# Mutating a minibinder against a GerMN domain-containing protein

The target is a GerMN domain-containing protein: MSRRMLHLVTIGILAVSGCGVRTESQPRDFDPPPGPRPVPATPTPSSPQAGTAAEPLYFVRTDRLVAVIRRIRAAPTIQQQMEHLLTGPTEAERRAGLSSTLAGNITVAKVGLTDGEATIEVGDDSDQSGRIDDVLAFGQIVCTLTARADVTTVTFQRDGRALGVPRADGSLSTGGLTAADYTALTAPA

The starting minibinder is: SREMIKRILERLKEIHRKIFARPIVFLYDLDEELEERAEEAAEAGDEEERERLERIIRRIAPIENFLSERHWRVMRFYDRLIAALN

The two are predicted to dock like this:
């Protein structure tokens, strides 16, 4: 088994262990090379440090998908990023008008990643929500996961069978979805 | 024509993705392997090895973060340009 395949399996195991050995276990980066301003023994507070990893998460504002950039200590695994999305917006993000259509709408039982294809297993209790909320909910997941360099497409399954998922234009897809499928619902820059 | 420009942009986006995603994925794989090894060292009580591995993780993190964010922004920039031609 290649080291890359072993890494993907290990990511799942590592998330279960919950031992935070990365940036959470570290106070701050040591003296970065910020410029020709030597500091004798102590790193400067202006150093680029903790929270430099960008985590894009797509939430909803005014019926549009909106990217929010959280700054976290380390690049998230796909499972961590999905978990953060499912938890929903922070209080500050809610005050900015952001919401999530995922809570009470879609249950995610499993996230897999193989060769750039993220596979989302949808739980049996994911039915019975509004139509626009369904499209936005799938859009939140697809846009969030395809923001990752290791994800090219997202597919959805239920009980191991491909699930027909609405695109922004209302068409159903059982194949790979990308952010392009939701551009019409995504807030312009 | 508008369709020709759109197809050109889609090709450029795909070329950019093919070139720049692989180094980023390599860094993700490396980061996860180093984290696993650091966890194993912690379980074995080898605190010196754990600290060494964590220092390496901290040194690659800024590179990984910069490349990942830039890649995402470039991909979304292409998406916006293509959508503007619809």
């Amino acid at each position: 088994m290649s080291r890359r395949m072993l890494h993907l399996v290990t990511i799942g195991i590592l998330a279960v262990s919950g031992c935070g050995v990365r940036t959470e276990s570290q106070p701050r980066d040591f003296d970065p090379p910020p410029g020709p301003r030597p500091v004798p023994a102590t790193p400067t507070p202006s150093s680029p440090q903790a929270g430099t990893a960008a985590e894009p998460l797509y939430f909803v504002r005014t019926d549009r998908l909106v990217a929010v950039i959280r700054r976290i200590r380390a690049a998230p695994t796909i499972q961590q990023q999905m978990e953060h999305l499912l938890t929903g917006p922070t209080e500050a993000e809610r005050r900015a008008g952001l919401s999530s259509t995922l809570a009470g709408n879609i249950t995610v039982a499993k996230v897999g990643l193989t060769d750039g294809e993220a596979t989302i297993e949808v739980g049996d209790d994911s039915d019975q929500s509004g139509r626009i909320d369904d499209v936005l909910a799938f859009g939140q997941i697809v846009c969030t996961l395809t923001a990752r360099a290791d994800v090219t497409t997202v597919t959805f399954q239920r009980d191991g069978r491909a699930l027909g998922v609405p695109r922004a234009d209302g068409s159903l897809s059982t194949g790979g979805l990308t952010a392009a499928d939701y551009t019409a619902l995504t807030a312009p820059a | 024509s508008r369709e020709m420009i759109k197809r050109i942009l889609e090709r450029l986006k795909e070329i950019h993705r093919k070139i720049f995603a692989r180094p980023i994925v390599f860094l993700y794989d490396l980061d996860e392997e180093l984290e696993e090894r650091a966890e194993e060292a912690a379980e074995a009580g080898d605190e010196e090895e754990r600290e060494r591995l964590e220092r390496i993780i901290r040194r690659i993190a800024p590179i990984e973060n910069f490349l990942s964010e830039r890649h995402w922004r470039v991909m979304r920039f292409y998406d916006r340009l293509i959508a503007a031609l619809n």

All structures and binding effects here are computed estimates that would need testing at the bench.

## 1. Asn65→Val

Consider Asn65→Val. Relative to the template (the best design so far, here the starting one), predicted affinity is sharply lowered. Binder Asn65, in helix 2, rests against target Thr52 and Ala53. Valine keeps these neighbours, although the pose shifts, so the contacts alone do not explain the loss. Its rigid, branched side chain may fit this spot poorly. Asn65 stays.

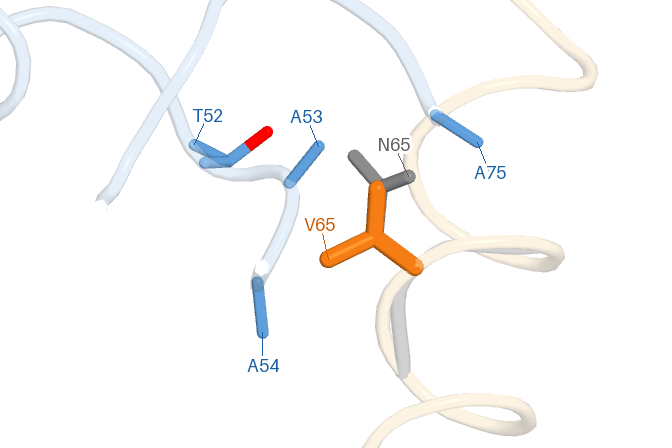
Asn65→Val, with the old side chain gray, the new one orange, and target Thr52, Ala53, Ala54 and Ala75 blue. Dashes in these pictures mark polar contacts in a single prediction; only those that persist from model to model count as bonds in the text.

## 2. Glu69→Ile

Compared with the template, the binder carrying Glu69→Ile shows a gain in predicted affinity. This helix 2 glutamate lies against target Ala54 and forms a salt bridge with target Arg71. Isoleucine gives up the bridge but keeps Ala54, whose methyl group plausibly prefers a nonpolar partner.

The binder also resettles, which may contribute. Its Val25 and Tyr28 now meet target Ala149, with Tyr28 hydrogen bonding to that residue's backbone, and its Arg73 escapes the like charge of target Arg71. In exchange, binder Arg17 loses its hydrogen bond to target Thr152, and binder Asn65 leaves target Thr52. This mutant becomes the template.

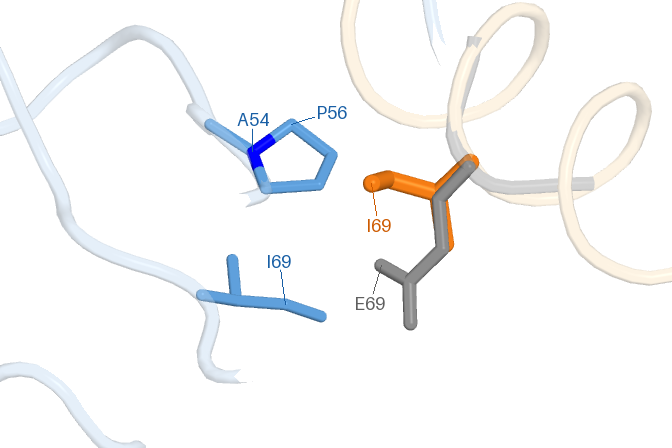
Glu69→Ile beside target Ala54, Pro56 and Ile69, with the old binder laid onto the new pose.

## 3. Lys18→Arg

The Lys18→Arg mutant brings no predicted gain and no loss. Neither side chain makes lasting contact with the target from this helix 1 position, and the positive charge is conserved. The pose shifts and a hydrogen bond from binder Arg76 to target Tyr58 disappears, at no evident cost. The template keeps Lys18.

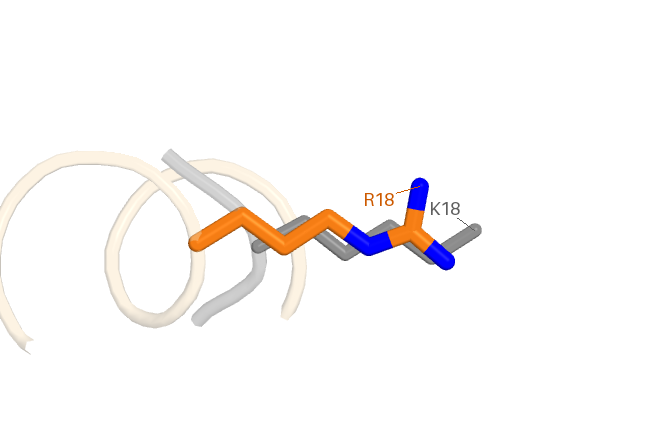
Lys18→Arg, with no target residue near enough to draw.

## 4. Phe66→Asp

The Phe66→Asp mutant's modelled affinity appears far lower than the template's. Binder Phe66, in helix 2, has no stable target contact, yet the mutant cannot be placed on the target with confidence. Replacing a large aromatic ring with a small charged group may disturb the binder's own packing. Phe66 stays.

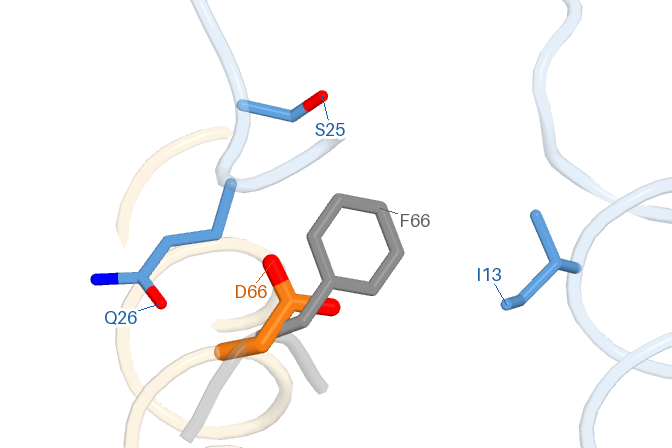
Phe66→Asp laid onto the template's pose, with target Ile13, Ser25 and Gln26.

## 5. Ile24→Tyr

Consider Ile24→Tyr. Relative to the template, computed affinity is greatly lowered. Binder Ile24, in helix 1, sits against target Ala149, while the mutant has no reliable pose from which to read contacts. A reasonable inference is that a space suited to isoleucine cannot take a long ring with a polar tip. Ile24 is retained.

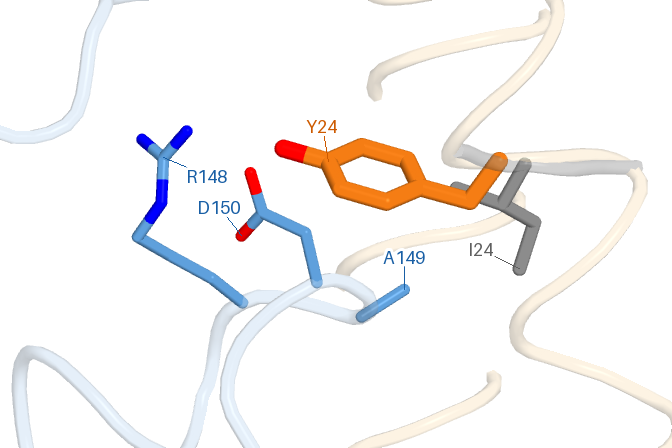
Ile24→Tyr laid onto the template's pose, with target Arg148, Ala149 and Asp150.

## 6. Asn86→Asp

Compared with the template, the binder carrying Asn86→Asp shows essentially no change in predicted affinity. The binder's last residue lies in a loop and does not steadily engage the target in either form, which probably makes the added charge harmless. Binder Arg76 loses its hydrogen bonds to target Tyr58 and Thr146, suggesting that they matter little. The template is unchanged.

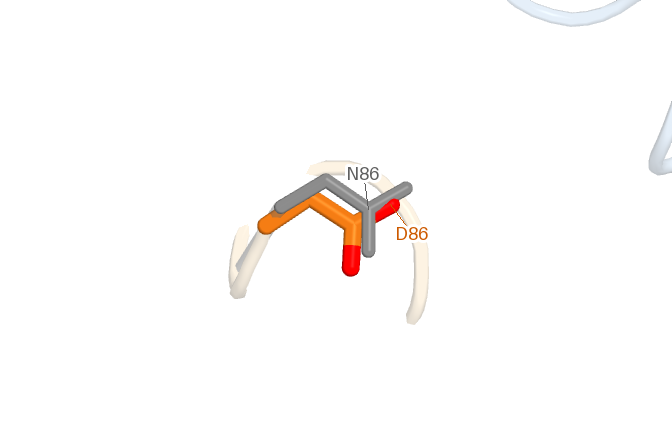
Asn86→Asp, with no target residue within drawing range.

## 7. Ile69→Leu

The Ile69→Leu mutant is predicted to bind about as well as the template. Both isomers lean on target Ala54 from helix 2, so nonpolar character seems to matter more here than branching. As the pose shifts, binder Asn65 regains target Thr52, while binder Arg76 releases target Tyr58 and Thr146. The template keeps isoleucine.

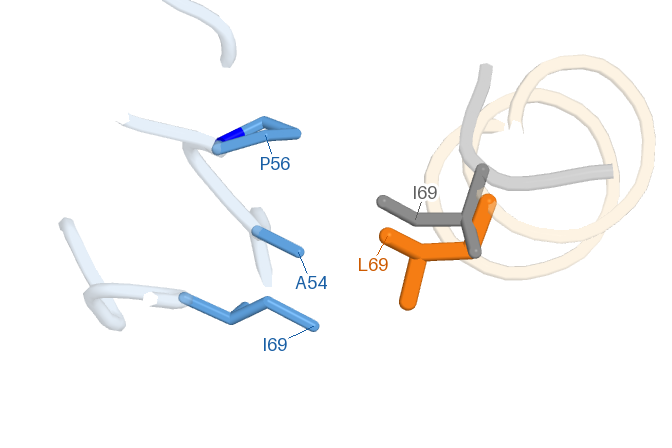
Binder Ile69→Leu beside target Ala54, Pro56 and Ile69.

## 8. Glu64→Asn

The Glu64→Asn mutant's predicted affinity comes out lower than the template's. Either residue only grazes target Ala75 from helix 2, so the local contact offers no explanation. Asparagine removes a charge and favors helices less than glutamate, and either effect could matter. In the shifted pose, binder Arg17 recovers its hydrogen bond to target Thr152, but binder Val25 leaves target Ala149 and binder Arg76 loses target Tyr58 and Thr146. Glu64 stays.

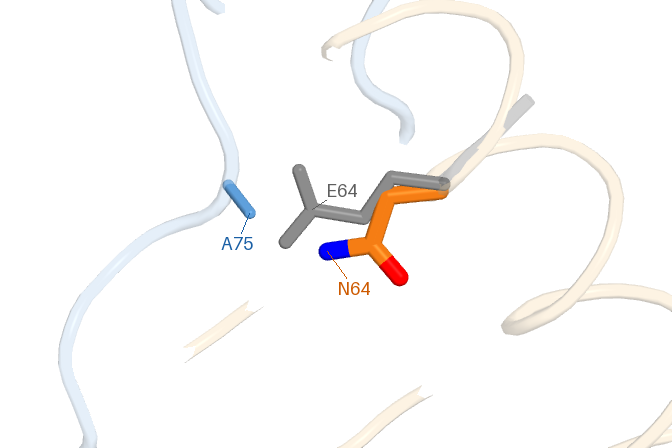
Glu64→Asn near target Ala75, with the old binder laid onto the new pose.

## 9. Asp31→Glu

Consider Asp31→Glu. Relative to the template, expected affinity is neither clearly raised nor lowered. Both carboxylates hydrogen bond from helix 1 to the backbone of target Ala75, so the extra methylene appears to be accommodated. The pose adjusts, bringing binder Pro62 against target Thr52 and parting binder Arg76 from target Tyr58. The mutation is not carried forward.

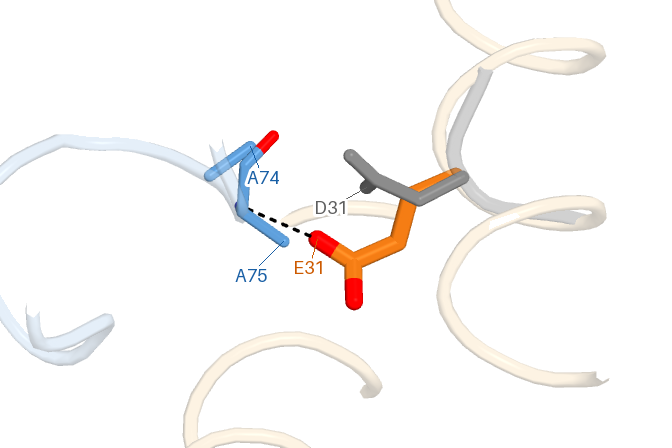
Asp31→Glu near target Ala74 and Ala75, with the old binder laid onto the new pose.

## 10. Ile19→Val

Compared with the template, the binder carrying Ile19→Val shows no real change in computed affinity. The mutation trims one carbon from a helix 1 side chain that has no persistent target contact before or after. Elsewhere, hydrogen bonds are traded: binder Arg17 gains target Thr152, while binder Arg76 loses target Tyr58 and Thr146. Ile19 remains.

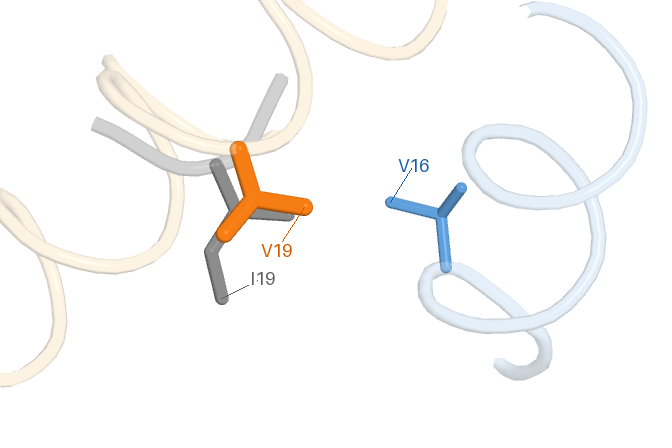
Ile19→Val, shown with target Val16.

## 11. Asn65→Gly

The Asn65→Gly mutant is a keeper, predicted to bind better than the template. In the template, binder Asn65 lies against target Ala54 and hydrogen bonds to its backbone. Glycine only brushes target Thr52, Ala53, Ala54 and Arg71, but the pose shifts and its helix 2 neighbours engage: binder Ala61, Pro62 and Glu64 settle onto target Ala53, Thr52 and Ala75, respectively. Meanwhile, binder Trp72 leaves target Pro56, and binder Arg76 loses its bond to target Tyr58.

Glycine usually destabilizes a helix, but here removing the side chain may let the surrounding surface fit more closely. Limited room would also account for valine's poor result. This mutant becomes the template, with Glu69→Ile retained.

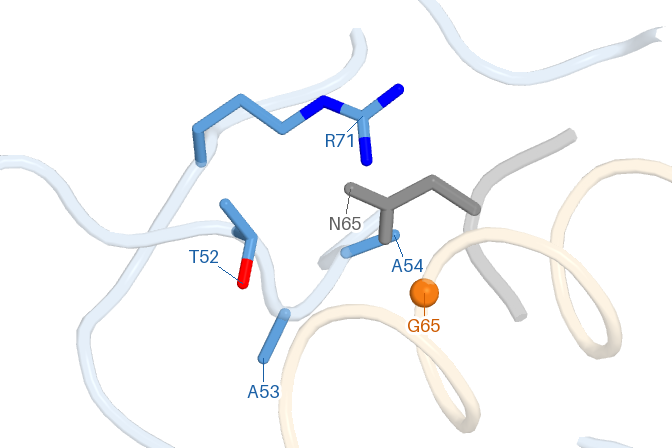
Asn65→Gly beside target Thr52, Ala53, Ala54 and Arg71.

## 12. Phe77→Val

The Phe77→Val mutant's computed affinity appears far lower than the new template's. Binder Phe77, in helix 2, makes no consistent target contact, and the mutant yields no trustworthy pose, so contacts cannot explain the drop. Valine is still nonpolar, but it is smaller and less suited to a helix, and may leave the fold poorly supported. Phe77 stays.

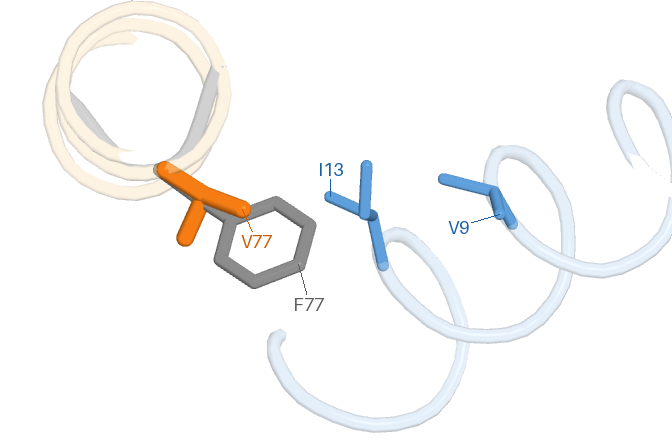
Phe77→Val laid onto the template's pose, with target Val9 and Ile13.

## 13. Asp79→Glu

Consider Asp79→Glu. Relative to the template, predicted affinity is about level. Binder Asp79, in helix 2, rests on target Ala180, whereas the longer glutamate only skims target Ala179 and Ala180. With the pose shifted, binder Trp72 regains target Pro56, and binder Arg76 hydrogen bonds to target Tyr58 and the backbone of target Cys143. These changes may cancel, or each may be minor. Asp79 is kept.

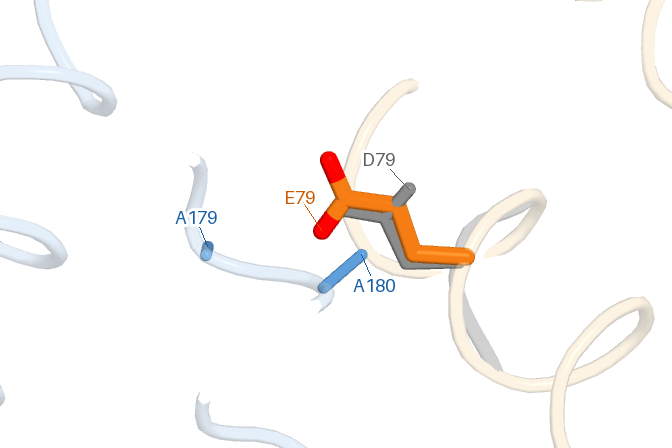
Asp79→Glu near target Ala179 and Ala180, with the old binder laid onto the new pose.

## 14. Tyr78→Phe

Compared with the template, the binder carrying Tyr78→Phe shows no appreciable change in modelled affinity. Neither ring holds a contact with the target from this helix 2 position, so the hydroxyl group looks dispensable. The template keeps Tyr78.

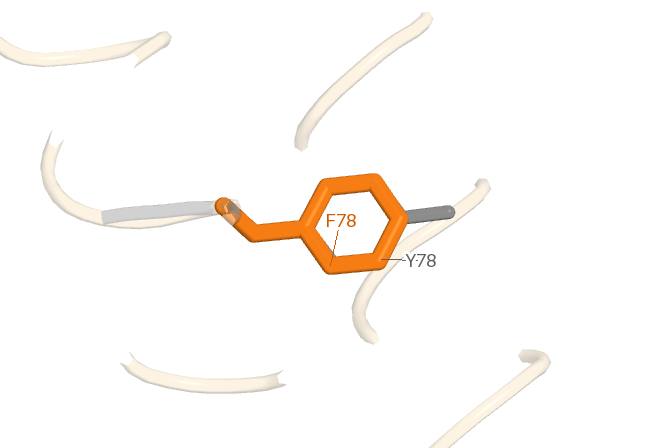
Tyr78→Phe, with the old binder laid onto the new pose and no target residue near enough to draw.

## 15. Val25→Ile

For the Val25→Ile mutant, the prediction is no gain and no loss. Although the pose shifts, both branched side chains reach target Ala149 and Asp150 from helix 1. The added carbon finds no new partner, which may be why it brings no benefit. Val25 stays.

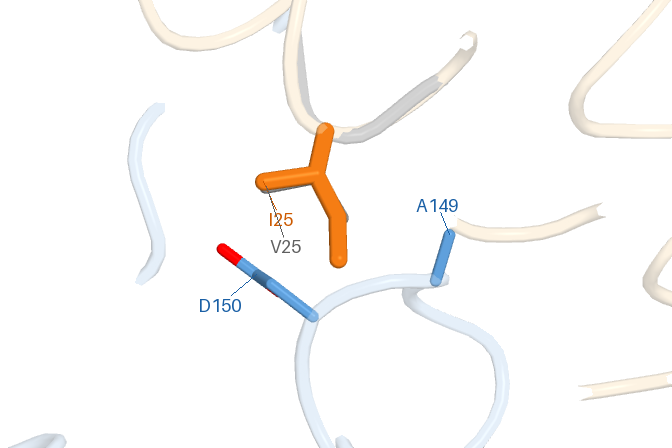
Val25→Ile beside target Ala149 and Asp150, with the old binder laid onto the new pose.

## What this target wants from a binder

The best design carries Asn65→Gly + Glu69→Ile and is predicted to bind far better than the start, with a confidently modelled interface.

Its sequence is: SREMIKRILERLKEIHRKIFARPIVFLYDLDEELEERAEEAAEAGDEEERERLERIIRRIAPIEGFLSIRHWRVMRFYDRLIAALN

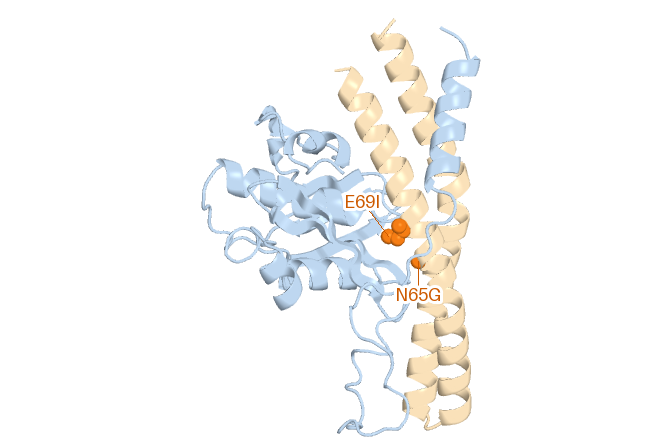
The final complex, with the target pale blue, the binder pale orange, and Asn65→Gly + Glu69→Ile marked by orange spheres.

The predictions favor a close, largely nonpolar fit between helix 2 and the target's strands. That means glycine at binder position 65, apparently making room for its neighbours to engage, and isoleucine or leucine at position 69, against target Ala54. In helix 1, they favor Ile24 and either valine or isoleucine at position 25 against the target's Ala149 loop. Either acidic residue serves at binder position 31.

Other modelled contacts are untested by mutation. Binder Trp72 lies against target Tyr58, Ala67, Ile69 and Ala147 and hydrogen bonds to that tyrosine, while binder Tyr28 bonds to the backbone of target Ala149. Both suggest a role for aromatic side chains that can hydrogen bond. Binder Arg17 bonds to target Thr152, and binder Glu35 and Glu54 form salt bridges with target Arg73.

The predictions argue against valine at binder position 65, tyrosine at 24 and asparagine at 64, and show no gain from the conservative swaps at 18, 19, 78 and 86. They also favor keeping binder Phe66 and Phe77, even though neither steadily touches the target.